Student: The target is a cupin domain-containing protein from Deinococcus.

Target sequence: MSIKTELSPVHLLELAAQASELPWQHVASHGADHRVRLSVTHGAGVWHHHPNTSETFVVLEGTLHLEFEAGPAVTLKAGDLLCVPQGVVHRSRSEERCVSLSVETLAPEVVLEPHLETHLEDNI

Starting minibinder: QKKRLVISPAFIEALVRLYFELLENGISAEEAKAIVIRVLKEIALEEFKEAYPDEKNPEKILEYFINQVLSVFNSLVAAKLEEQQ

Predicted structure:
Amino acid sequence: MSIKTELSPVHLLELAAQASELPWQHVASHGADHRVRLSVTHGAGVWHHHPNTSETFVVLEGTLHLEFEAGPAVTLKAGDLLCVPQGVVHRSRSEERCVSLSVETLAPEVVLEPHLETHLEDNI
Amino acid sequence: QKKRLVISPAFIEALVRLYFELLENGISAEEAKAIVIRVLKEIALEEFKEAYPDEKNPEKILEYFINQVLSVFNSLVAAKLEEQQ
């Protein structure tokens, strides 16, 4: 592969528009020590944390609610950013289609917290 | 909170090794990836059932787990293919 001859932008919203089924995600960019992951979501994600990275959320379209095991939920609208520190248990939720980025290390470890999901599923 | 399902670097590296071993043995890239995904799904389901036997609806959690593993796997494969070119 030819390396580093020309730089081209990634057209994130055009790429997100190609999502045919939700949830959808795509790693849009890799830096030397981080990646930028594009997500299109509707509904609730799963409870988890990352022991080896923070995860910075940036909302591009819609509204994202970040829920935390300990502490109040935070609402991000388009243009908002929030860094979730490593080790912090969280999940995302959106009531409508939401397009967001996650900036994180190249190989995030994930620890799932299914015990938080079991009680929620009794309410379906 | 005692039982957890963890995505580890060692696990993902093992899947990457499997992928390249399949390529080295003449398996197509498409077929090699399908084999890796099948192995991943089998292991993840077995580990999930062992760790969380009372979970009634594992499909959403497993889908998330599988997708996160594959997002790293795909990046590592791409990087190694670049080095070979």

All structures and outcomes here are model predictions, untested by experiment.

The binder's loop residue Asn57 hydrogen-bonds to the target's Glu121. How would binding shift with N57R?

Tutor: It would probably not shift, so the starting design remains the template. Arg57 finds no lasting partner, suggesting that the original hydrogen bond contributes little.

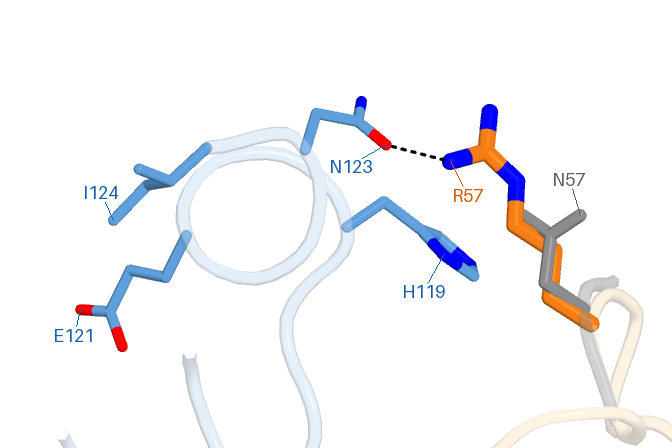
N57R beside target His119, Glu121, Asn123 and Ile124, with the old side chain gray, the new one orange and target residues blue. The close-ups each come from a single predicted structure, whose polar contacts are dashed; the text counts only contacts that most of the models share.

Student: Ser71, in the binder's third helix, hydrogen-bonds to target Arg35. How does S71D stack up against the template?

Tutor: Far behind in predicted binding, with no reliable pose for the complex. Aspartate looks a natural partner for arginine, but the site may lack the room or geometry to accommodate its charge.

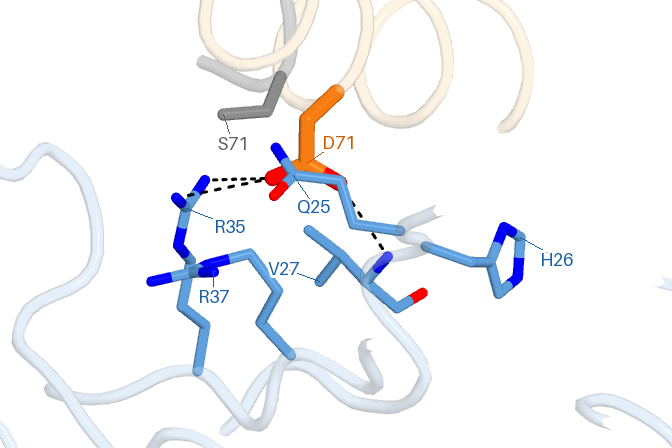
S71D with target Gln25, His26, Val27, Arg35 and Arg37.

Student: What's the verdict on S71E, replacing that same Arg35 partner with a longer acid?

Tutor: Strongly unfavorable: much weaker predicted binding, and again an uncertain pose. Extra reach doesn't help, so the small, neutral serine seems the better fit.

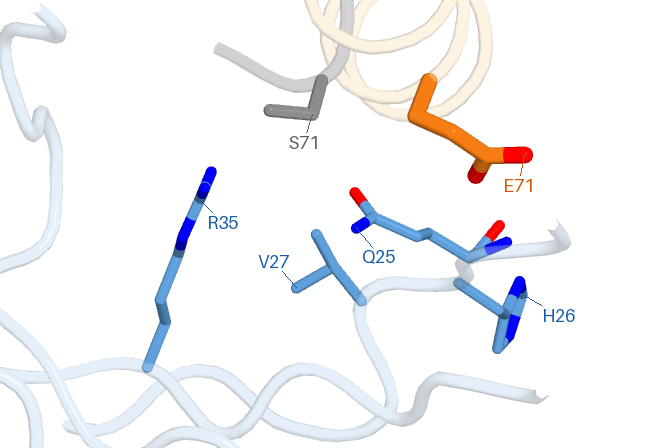
S71E with target Gln25, His26, Val27 and Arg35.

Student: The binder's last residue, Gln85, has no stable contact with the target. Is Q85M an upgrade?

Tutor: No, it's a predicted sideways move. Methionine doesn't settle against the target either, so its hydrophobic surface presumably goes unused.

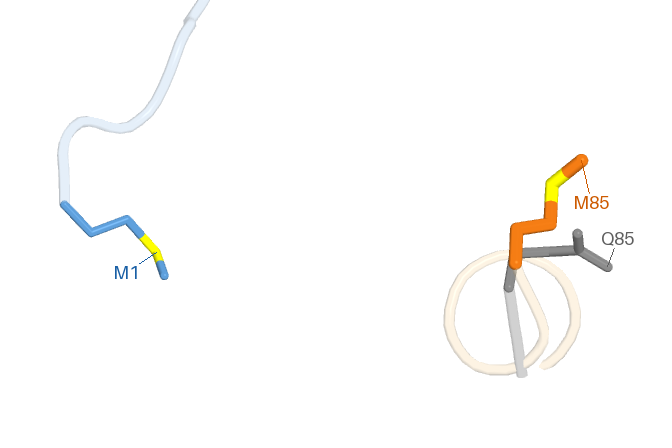
Q85M near target Met1.

Student: Pro9, in the binder's first helix, rests against target Glu109. Does P9L help or hurt?

Tutor: It's predicted to help, and this design becomes the template. Leu9 hydrogen-bonds through its backbone to Glu109, although binder Gln68 stops packing against target Val110. Proline lacks a backbone NH, so supplying one may explain the gain.

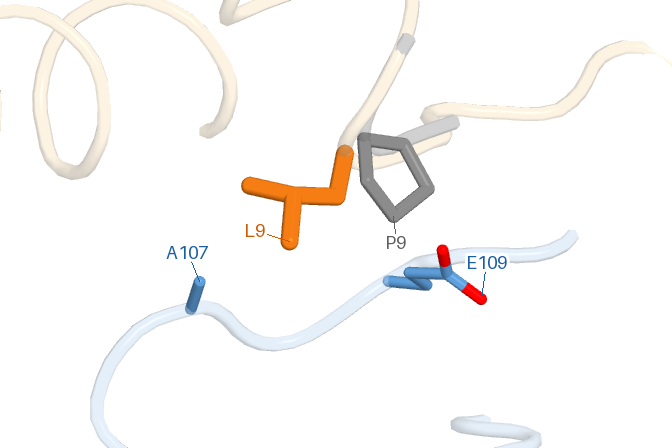
P9L with target Ala107 and Glu109.

Student: Ser75, in the binder's third helix, packs against target His30 and hydrogen-bonds to it. Is S75T likely to strengthen binding?

Tutor: No, it's probably neutral. Thr75 loses His30 and only grazes target Leu106, suggesting that the His30 contact is dispensable. Serine stays.

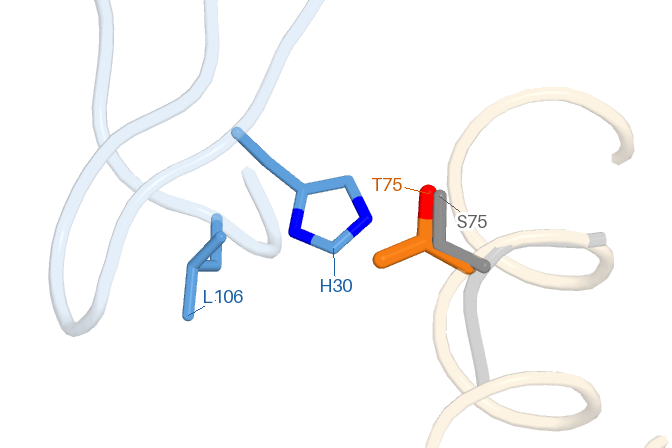
S75T with target His30 and Leu106.

Student: The binder's loop residue Lys56 just brushes target His119. How would binding shift with K56P?

Tutor: It would likely weaken. Pro56 packs against target Thr118, but its ring restricts the backbone, which may cost this loop more than the contact returns.

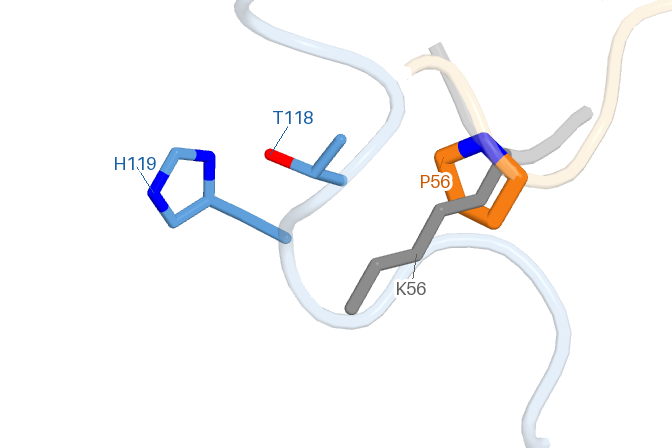
K56P with target Thr118 and His119.

Student: Lys33, in the binder's second helix, makes no lasting target contact. How does K33Q stack up?

Tutor: Ahead in predicted binding, so the template now carries P9L+K33Q. Gln33 doesn't engage the target either, and a backbone hydrogen bond between binder Asn67 and target Gln25 disappears. The contacts don't explain this gain.

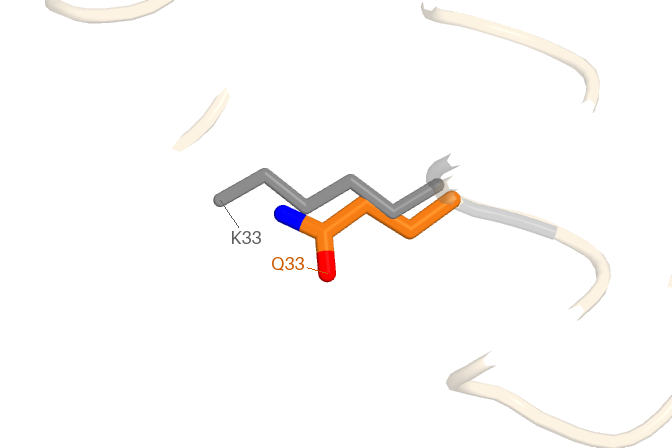
K33Q, with no target residue close enough to draw.

Student: On this template, what's the verdict on S71E, again replacing the serine that bonds to target Arg35?

Tutor: Strongly unfavorable: predicted binding falls sharply, and no dependable pose emerges. The mismatch seems to belong to the site, since it persists despite the mutations elsewhere.

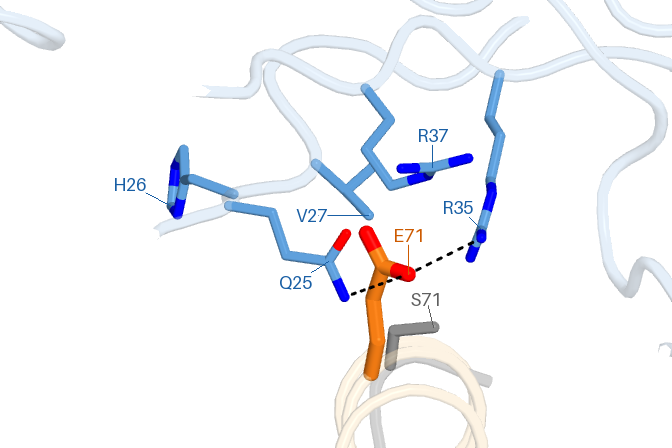
S71E with target Gln25, His26, Val27, Arg35 and Arg37.

Student: Ala51, in the binder's second helix, also lacks a stable target contact. Is A51W an upgrade?

Tutor: No, it's a predicted downgrade. Trp51 finds no target partner, though binder Ile61 gains packing against target Pro114. The contacts leave the loss unexplained; perhaps the bulky ring disturbs the binder itself.

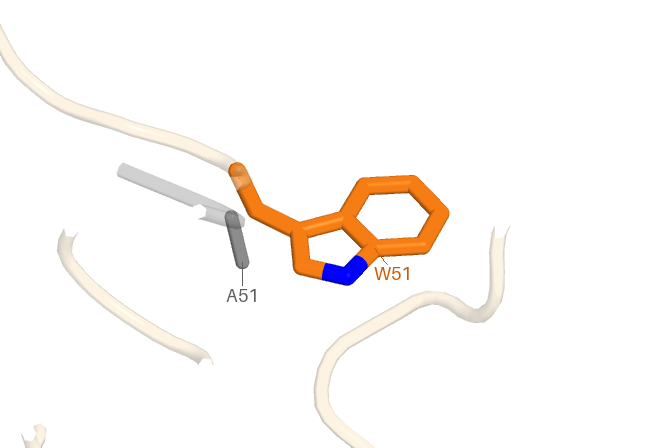
A51W, with no target residue close enough to draw.

Student: Lys60, in the binder's third helix, hydrogen-bonds to the backbone of target Ala44 and packs against Val46, near the positively charged Arg91. Does K60L help or hurt?

Tutor: Neither, by prediction, so lysine stays. Leu60 keeps the Val46 packing while losing both the hydrogen bond and the nearness of like charges. Those changes may cancel, or both may be minor.

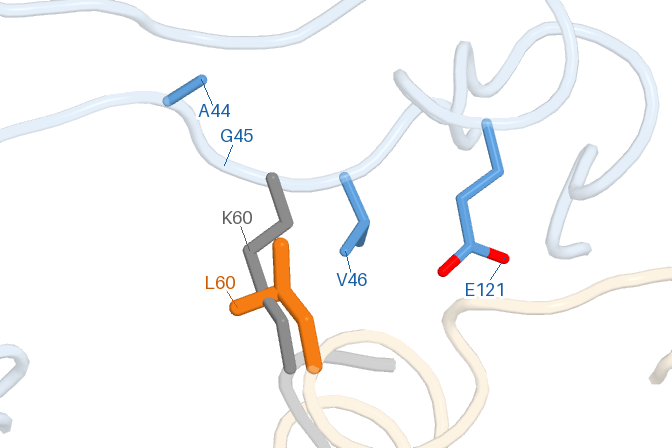
K60L with target Ala44, Gly45, Val46 and Glu121.

Student: Tyr64, on the same helix, lies against target Val46, His48, Val110 and Leu112, and hydrogen-bonds to His48. Is Y64F likely to strengthen binding?

Tutor: No, it probably weakens it. Phe64 loses the hydrogen bond and Val110 but keeps the other packing. Binder Gln68 trades its bond to target Gln25 for packing on Val110, while Asn67 regains its backbone bond to Gln25. The tyrosine hydroxyl appears to anchor the ring in this largely hydrophobic patch.

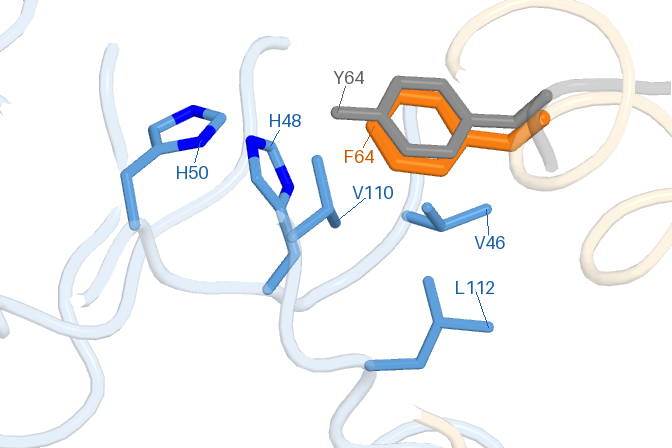
Y64F with target Val46, His48, His50, Val110 and Leu112.

Student: Further along that helix, Val72 packs against target Ala107. How would binding shift with V72Q?

Tutor: It would likely weaken a great deal. Gln72 instead packs against target Pro108 and hydrogen-bonds to its backbone, and binder Ile61 picks up Pro114. But binder Ser71 loses its bond to Arg35, Tyr64 its packing on Val110, and Ser75 its packing on His30. The longer side chain may push the helix out of position.

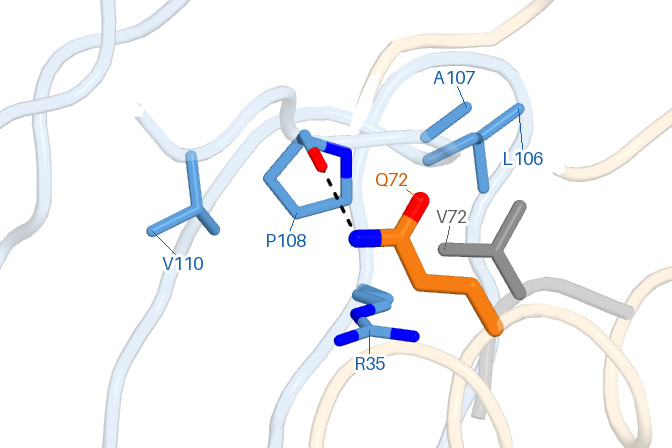
V72Q with target Arg35, Leu106, Ala107, Pro108 and Val110.

Student: Back to binder Lys60, which touches target Ala44 and Val46. How does K60G stack up?

Tutor: Behind the template in predicted binding. Gly60 scarcely reaches Val46. Since leucine was tolerated, lost packing or glycine's tendency to destabilize helices is a likelier cause than lost charge.

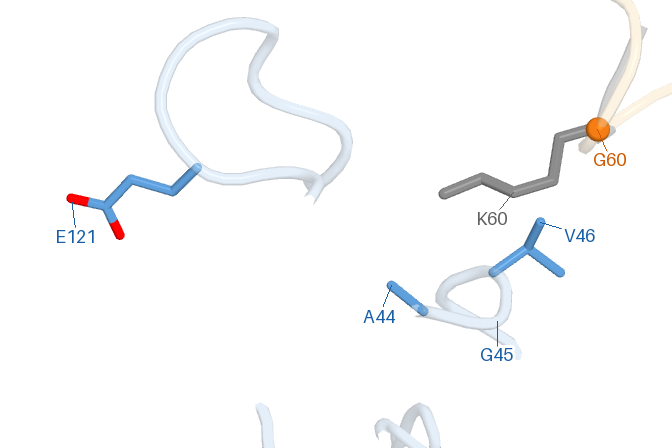
K60G with target Ala44, Gly45, Val46 and Glu121.

Student: In the current template, binder Asn57 no longer holds a target contact. What's the verdict on N57D?

Tutor: Indifferent: no real change in predicted binding, so it isn't kept. Asp57 is also unpartnered. Binder Tyr52 gains packing on target Glu117, while Phe65 loses Leu112. Position 57 seems to tolerate either charge.

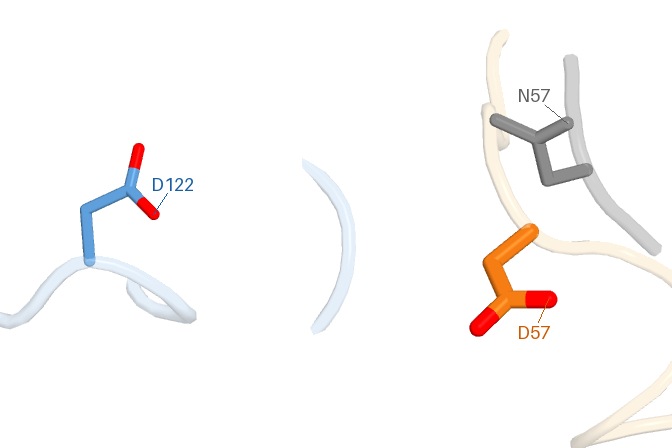
N57D near target Asp122.

Student: Binder Val72 still sits against target Ala107. Is V72N an upgrade?

Tutor: Yes, it's a predicted upgrade, and it's kept. Asn72 retains Ala107 and hydrogen-bonds to target Arg35 and the Pro108 backbone. Binder Ser75 and the Ser71 backbone also gain bonds to Arg35, and Lys60 packs against Gly45, although Ser75 stops packing on His30. One methylene shorter than glutamine, asparagine seems to supply an amide without displacing its neighbors.

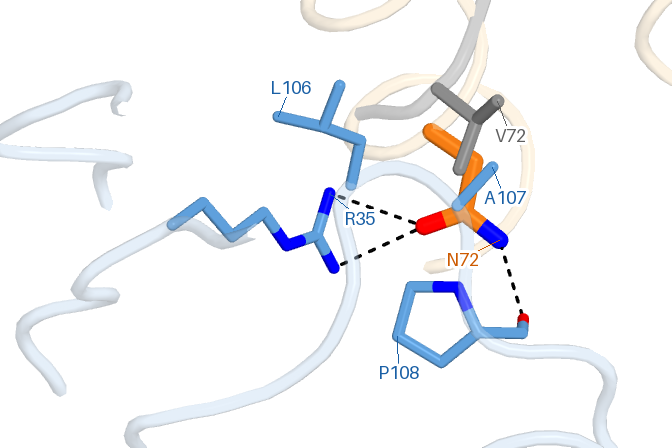
V72N with target Arg35, Leu106, Ala107 and Pro108.

Student: Which design is best overall?

Tutor: P9L+K33Q+V72N, with a confidently modelled interface and far better predicted binding than the start.

Final sequence: QKKRLVISLAFIEALVRLYFELLENGISAEEAQAIVIRVLKEIALEEFKEAYPDEKNPEKILEYFINQVLSNFNSLVAAKLEEQQ

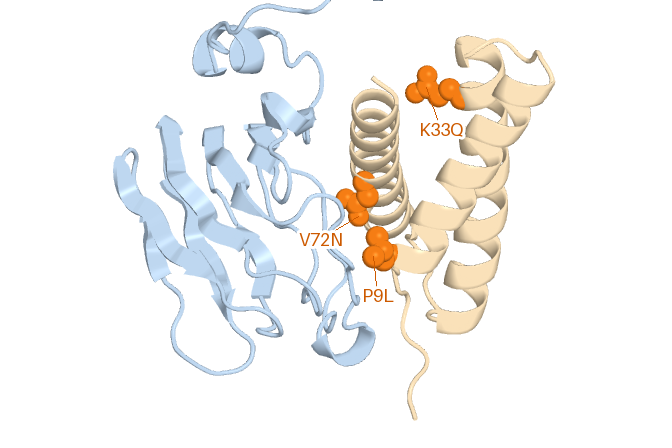
The final complex, with the target pale blue, the binder pale orange and side chains that differ from the start as orange spheres.

Student: What does this target want from a binder?

Tutor: The predictions favor backbone pairing along the target's Glu109 to Leu112 stretch. Binder Leu5 and Ile7 bond to and pack against Leu112 and Val110, and position 9 does better with leucine than proline. Binder Arg4 adds a salt bridge to Glu113, though positions 4, 5 and 7 were never varied.

On the binder's third helix, they favor tyrosine at 64, with its hydroxyl on target His48, and a side chain at 60 long enough to pack against Val46. Around target Arg35 they favor compact, neutral hydrogen-bonders: Ser71 and Asn72, supported by the less critical Ser75. Away from the interface, glutamine at 33 is preferred for unclear reasons.

Above all, they argue against acids at binder position 71 and glutamine at 72, and also against phenylalanine at 64, glycine at 60, proline at 56 and tryptophan at 51.